Mutating a minibinder against a clostridial TetR-type protein

The target is an HTH tetR-type domain-containing protein from Clostridium.

Target sequence: MGNKNDARYKRTHKLIMDTFKNMIIEMDFTKITIKDLTNIAGINRKTFYLHYYSLDEILYELQNEIINGLIDILNQETSDENSIDIQKFMTAFSKLLSDDQPLHQRLLCCENYRFVAEQVQNIVTEKCSEKFFAGKHIDTSHKNMVTAYLSHSILTLWRNWLLSGCEMTKDEMIYFSTQLVEHGLDSIN

Starting binder: SREENLAAYLELYAEFRRRIRERRAAALARVNSPDYDPDEDDEEGRFNDPEMRRYWFALGALAALL

The predicted pose of the binder on its target:
């Protein structure tokens, strides 16, 4: 059914996702319908169902793209190191939320998508937790508490920066957030 | 343990994939039905699958522990 030609299937899959991304940027996600998506994409509904059973499935795939993209950036920034460079982490996070990523801004900062933001925050913070504590003497109960603090505070800082209209420059925000996290972590010594 | 979390993740992921295949097959059967009504299908096609949403959250939680 959906795939005698892998290249055509991949092109249609990308078209559906790109159309969905544009609709998320432009409108309330509760108003998005498969009918409107297929009309905009120029495909029929049978073709849509060869790729996805629902709009929920598209959104979950998009969430994975965001998570994997950030993890890839973090791995590039921290390759061959036992610890994370906090400024490199904040630089990577700023790329996720840059001006040319209005989709990420919607998904990570809009209340209607809080479940997406929470998953991204939890997965990234857990993946990075050992690197945040490298070289520090901290017991397990304090690690858990600090990890919970970091998972909530980093996203809160960047969300508020966006909601304020980016009054600090991106470089100022990277420096500011880096200082808050580094000085907080240094206090654990 | 990480081995236990990986095993749980893989089992849950396999079940999640199976349920996706079932839902796609059902959607294709519906659109091919002689009494198909696309306006009714649009109401059902909105963000309205709380069971699969729970699977996705559970997968994310297990993935974070790996």

Every structure and binding outcome here is a computer model's prediction, not a measurement.

We begin with the binder mutations Val31Ile/Asp41Asn/Gly60Ala. Val31, in helix 1, rests against target Arg45, Lys46 and Tyr49, Asp41 in helix 2 bonds to that arginine and tyrosine, and Gly60 makes little contact. The variant ranks lower, so the starting design remains the incumbent, our best so far. Ile31 keeps the same neighbors and Ala60 meets target Ile123, but Asn41 loses its partners, suggesting that the negative charge matters.

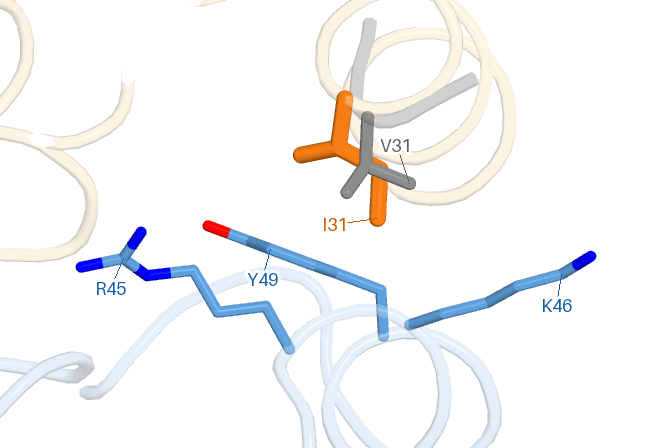
Val31Ile, with the old side chain gray, the new one orange, and target Arg45, Lys46 and Tyr49 blue. Here and below, any dashes link polar atoms that lie close in one sampled model; only those that persist from model to model count as bonds in the text.

Round two tries Ile20Val/Ala27Glu/Leu28Phe/Arg46Lys. The first three positions line helix 1, covering target Tyr49, Leu50, Tyr53 and Glu57, while the binder's Arg46 only grazes the surface. Predicted binding is weaker. Glu27 reaches target Tyr53, but Val20 loses target Glu57 and Phe28 loses target Tyr49, so the helix may fit less snugly.

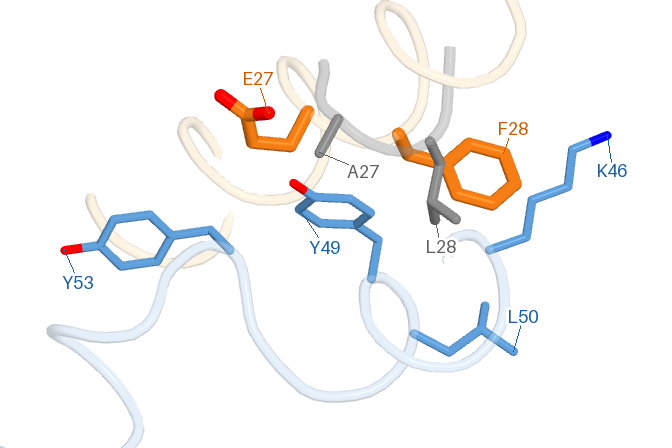
Leu28Phe and Ala27Glu beside target Lys46, Tyr49, Leu50 and Tyr53.

Next comes Arg23Phe/Val31Glu/Asp42Met/Phe57Ser. On the target, Tyr53 meets the binder's Arg23, Arg45 meets its Val31 and Asp42, and Phe115 meets its Phe57. Computed binding goes down sharply, and the binder cannot be placed reliably. Removing a salt bridge and two hydrophobic side chains together may be too much.

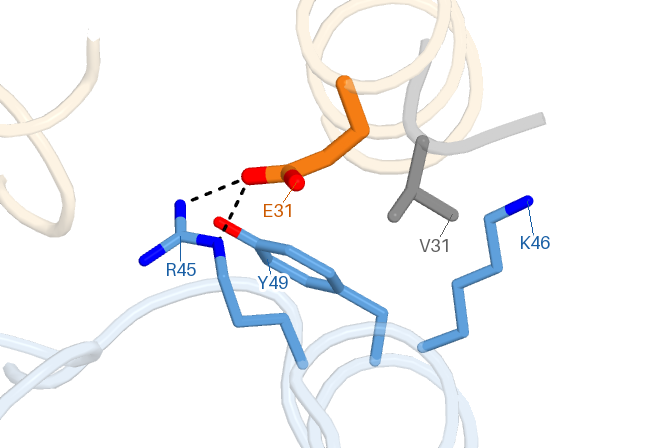
Val31Glu with target Arg45, Lys46 and Tyr49.

Round four is Ala27Asp/Arg46Lys/Met52Gln. Ala27 lies against target Tyr49, and the other two make only glancing contact. The predicted effect is strongly negative, again without a trustworthy pose. Aspartate is a poor helix former and could be responsible, but there are no new contacts to judge by.

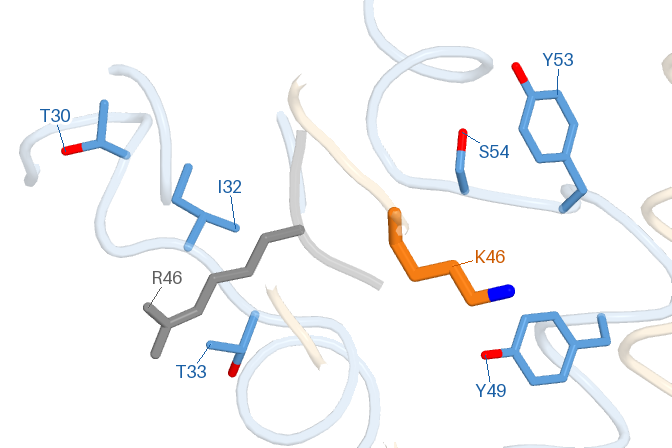
Arg46Lys, laid onto the earlier design's pose, with target Thr30, Ile32 and Thr33.

In round five we have Ile20Val/Pro38Glu/Ala63Lys. Ile20 touches target Tyr53 and Glu57, Pro38 brushes target Arg45, and Ala63 skims target Lys127. This design ranks higher and becomes the incumbent. Its Glu38 lies against target Lys35 and forms a salt bridge with target Arg45, while Val20 keeps only the tyrosine and Lys63 stays peripheral. Another acid at this basic patch is the likeliest explanation, though it is not tested alone.

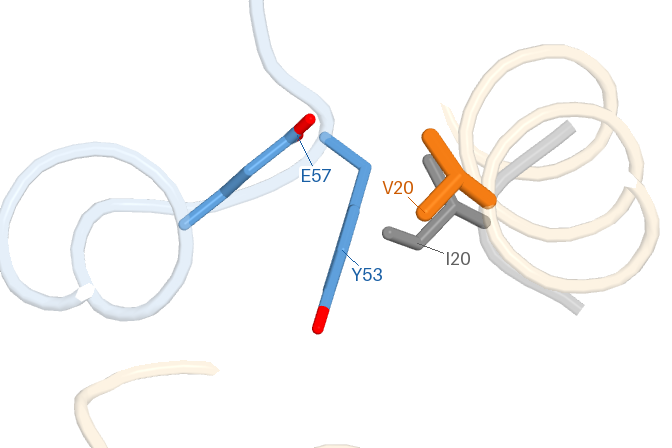
Ile20Val beside target Tyr53 and Glu57.

Round six brings Tyr36His/Asp41Ser/Met52Tyr. Tyr36 and Asp41 both bond to target Arg45, and Met52, in helix 3, leans on target Tyr53. The combination is computed to be unfavorable. The binder's new Tyr52 spreads onto target Asp56, Glu57 and Tyr60, but His36 and Ser41 disengage. Losing the polar network around the arginine probably outweighs the added packing.

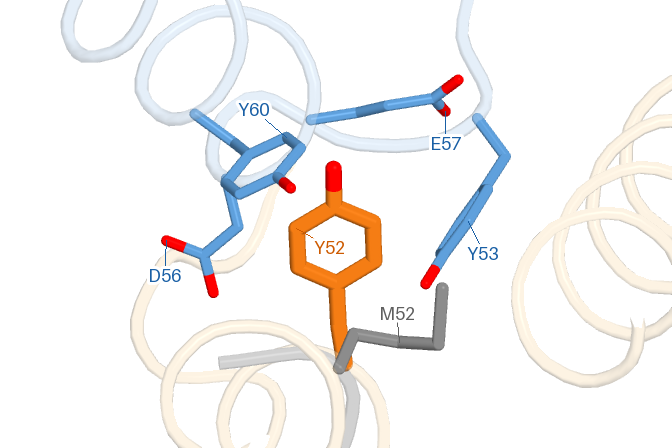
Met52Tyr among target Tyr53, Asp56, Glu57 and Tyr60.

Now consider Arg23Gln/Trp56Ala/Phe57Arg/Ala58Glu. Arg23 contacts target Tyr53; in helix 3, Trp56 covers target Tyr60 and Asn64, Phe57 meets target Gln119, and Ala58 has no steady partner. Computed binding goes up, and all four mutations are carried forward. Gln23 and Ala56 keep their tyrosines, and the Ala56 backbone bonds to target Gln119, while Arg57 and Glu58 make little or no contact. The binder's Phe16 now reaches target Tyr60, so shedding bulky rings may let the helices settle closer.

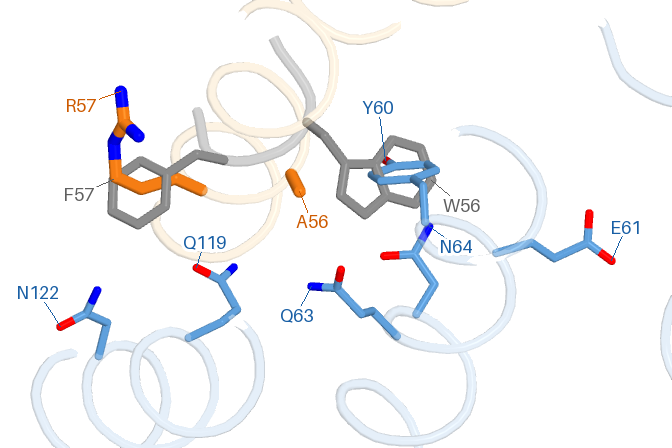
Trp56Ala and Phe57Arg near target Tyr60, Asn64 and Gln119.

Round eight tests Leu28Glu/Asp41Ser/Asp42Glu/Leu59Val. Leu28 sits on target Lys46, Tyr49 and Leu50, both aspartates pair with target Arg45, and the binder's Leu59 grazes target Tyr60. Predicted binding is far weaker. Glu28 loses contact and both salt bridges vanish. Since Glu42 keeps its charge, reach and geometry may matter too, although the accompanying mutations cloud that reading.

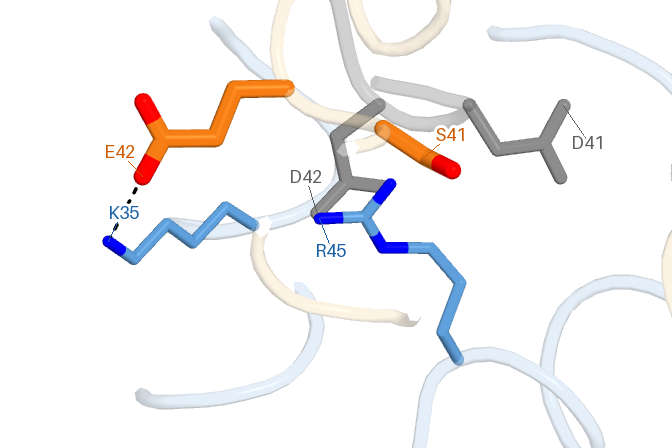
Asp42Glu and Asp41Ser at target Lys35 and Arg45, with the old binder laid onto the new pose.

Round nine is Arg24Ile/Asn32Tyr/Phe47Tyr/Arg57His. Arg24 bonds to the target's Glu57 and His51 backbone, Asn32 bonds to target Lys46, and Arg57 brushes target Gln119. From a binder loop, Phe47 nestles among target Phe20, Phe29, Leu55 and Leu59. The variant ranks much lower. His57 gains a hydrogen bond, but Ile24 and Tyr32 only pack, and Tyr47 exchanges the hydrophobic cluster for target Thr30. Both the lost bonds and a hydroxyl ill suited to nonpolar surroundings could contribute.

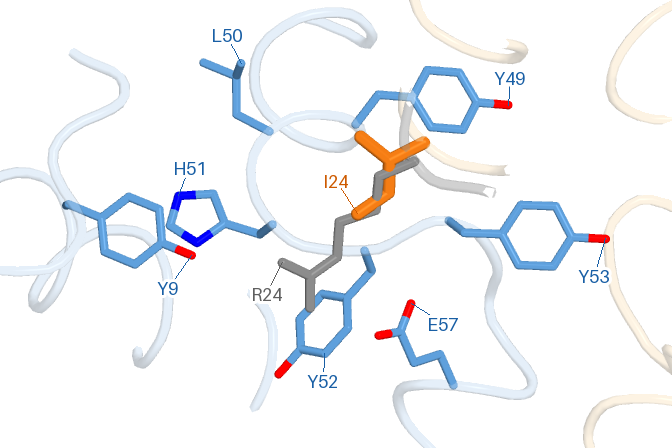
Arg24Ile with target His51, Tyr52, Tyr53 and Glu57.

We turn to Arg30Val/Tyr55Leu/Ala64Glu. Arg30 and Tyr55 lightly touch target Tyr49 and Tyr60 respectively, and Ala64 rests on target Ile123 and Glu126. Here the predicted effect is large and negative. Val30 and the binder's Leu55 lose contact, and Glu64 keeps only the isoleucine. Repulsion from target Glu126 is plausible, though packing also shifts elsewhere.

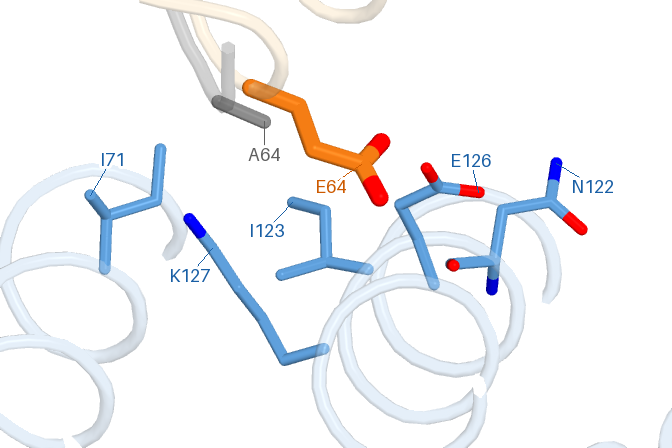
Ala64Glu near target Ile123, Glu126 and Lys127.

Round eleven introduces Arg19Tyr/Val31Leu/Asp49Ile. Arg19 has no steady partner, and Val31 touches target Lys46 and Tyr49. The loop residue Asp49 bonds to target Tyr53 but sits close to another acid, target Asp56. Predicted binding is stronger, giving us a new incumbent. Tyr19 hydrogen-bonds to target Tyr53, Ile49 lies against that same ring, and Leu31 adds target Arg45. Position 49 keeps its backbone bond to target Asp56, which now also pairs with the binder's Arg53. Relief of repulsion and fuller packing probably share the credit.

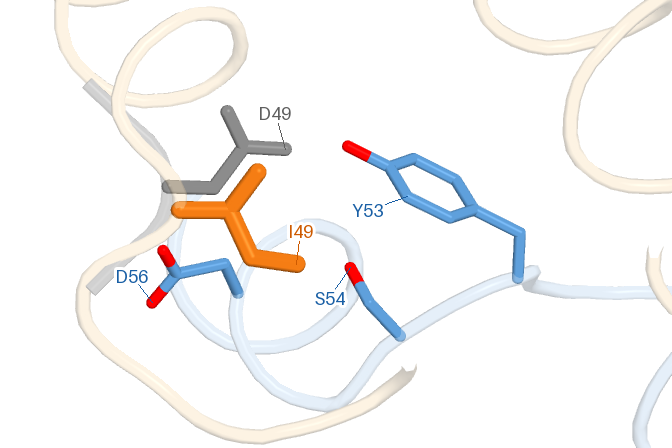
Asp49Ile beside target Tyr53, Ser54 and Asp56.

Round twelve applies Asp39Glu/Asp42His/Phe47Tyr. Asp39 skims target Lys35, Asp42 pairs with target Arg45, and Phe47 occupies the hydrophobic cluster. Computed binding goes down. Glu39 remains marginal, and His42 trades the salt bridge for a hydrogen bond and packing. Tyr47 touches only target Phe29 and Thr30, again suggesting that the cluster accommodates a hydroxyl poorly.

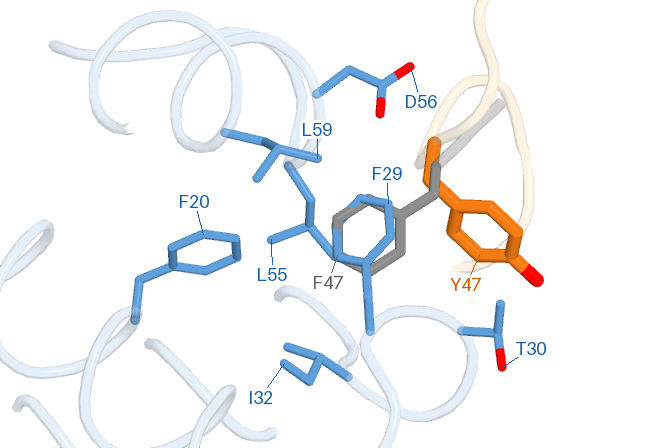
Phe47Tyr with target Phe20, Phe29, Thr30, Ile32, Leu55 and Leu59.

Then comes Ile49Asp/Met52Asn/Arg53Phe. Ile49 rests on target Tyr53, Met52 now spans target Tyr53, Asp56, Glu57 and Tyr60, and Arg53 bridges to target Asp56. This set is computed to be unfavorable. Asp49 and Asn52 both hydrogen-bond to target Tyr53, but packing shrinks, Phe53 cannot form the salt bridge, and like charges are neighbors again. The new bonds apparently fail to compensate.

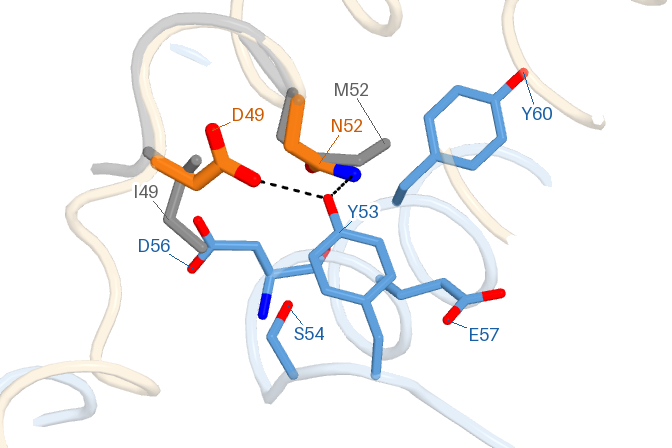
Met52Asn and Ile49Asp near target Tyr53, Asp56, Glu57 and Tyr60.

Round fourteen is Arg24Lys/Asp39Thr/Asp41Leu. Arg24 lies along target residues 51 to 53 and pairs with target Glu57, Asp39 is marginal, and Asp41 bonds to target Arg45 and Tyr49. The design ranks far lower and has no dependable pose. Lysine may not reproduce arginine's hydrogen bonds, and leucine cannot make aspartate's, but we cannot separate these effects.

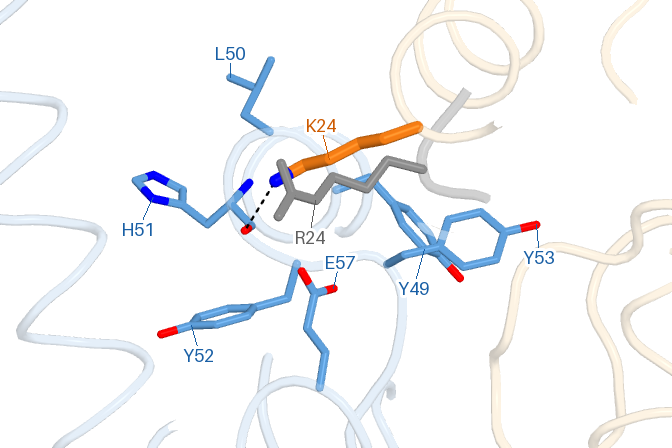
Arg24Lys with target His51, Tyr52, Tyr53 and Glu57.

In round fifteen, Phe16Ile/Ala56Glu/Leu59Ile alters three binder residues around target Tyr60. Phe16 and Ala56 lie against it, the alanine also meeting target Phe115, while Leu59 just brushes it. Computed binding goes down steeply. Both isoleucines scarcely reach the tyrosine, and Glu56 swaps target Phe115 for target Gln63. Lost aromatic packing and a charge beside nonpolar rings are reasonable suspects.

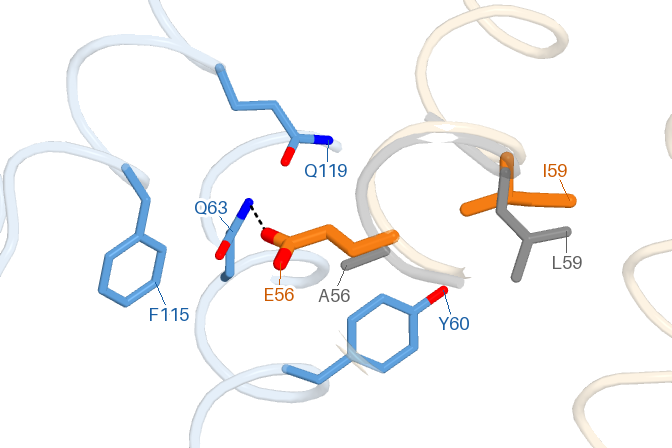
Ala56Glu and Leu59Ile near target Tyr60, Gln63, Phe115 and Gln119.

Round sixteen tries Asp39Gln/Met52Leu/Arg57Ala/Leu59Tyr. Of these binder residues, only Met52 makes substantial contact, stretching from target Tyr53 to target Tyr60. Predicted binding is much weaker. Tyr59 reaches target Asn64, but Leu52 loses target Tyr60 and the binder's Ala56 loses target Phe115. Helix 3 may shift, though these modest changes hardly explain so large a drop.

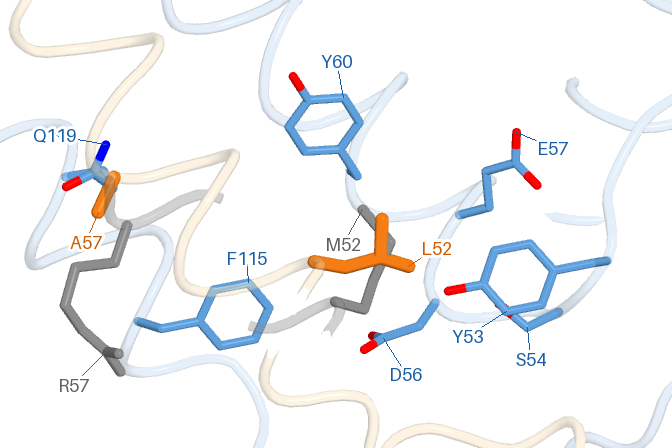
Met52Leu and Arg57Ala with target Tyr53, Tyr60, Phe115 and Gln119.

The best design is therefore the incumbent from round eleven, which ranks far higher than the start and has a confidently predicted interface. It carries Ile20Val/Pro38Glu/Ala63Lys, Arg23Gln/Trp56Ala/Phe57Arg/Ala58Glu and Arg19Tyr/Val31Leu/Asp49Ile.

Final binder: SREENLAAYLELYAEFRRYVREQRAAALARLNSPDYDEDEDDEEGRFNIPEMRRYARELGALKALL

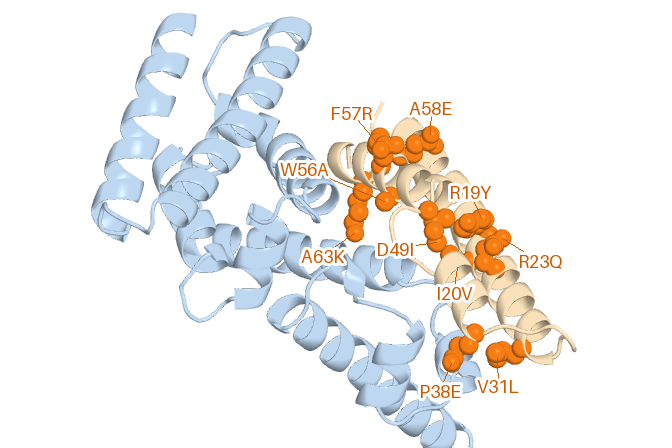
The final complex, with the target pale blue, the binder pale orange, and side chains that differ from the start as orange spheres.

So what does this target want? Because the mutations come in groups, each preference is an inference. At the target's Lys35 and Arg45, the predictions favor acids: binder Glu38, Asp41 and Asp42, supported by Tyr36. For the target's hydrophobic cluster they favor phenylalanine at binder position 47, and for its His51 backbone and Glu57, arginine at 24. Binder Ala27, Leu28 and Leu31 give target Tyr49 nonpolar cover, while binder Tyr19, Ile49 and Met52 surround target Tyr53. Target Asp56 appears to suit the binder's positive Arg53, and target Tyr60 its aromatic Phe16 and small Ala56.

The predictions favor avoiding tyrosine at binder position 47, replacements for Arg24, Asp41 or Asp42, and acids at 27, 28, 31, 49, 56 or 64. Negative charge seems useful where it can pair with the target's basic patch, and costly against its acids or nonpolar surfaces.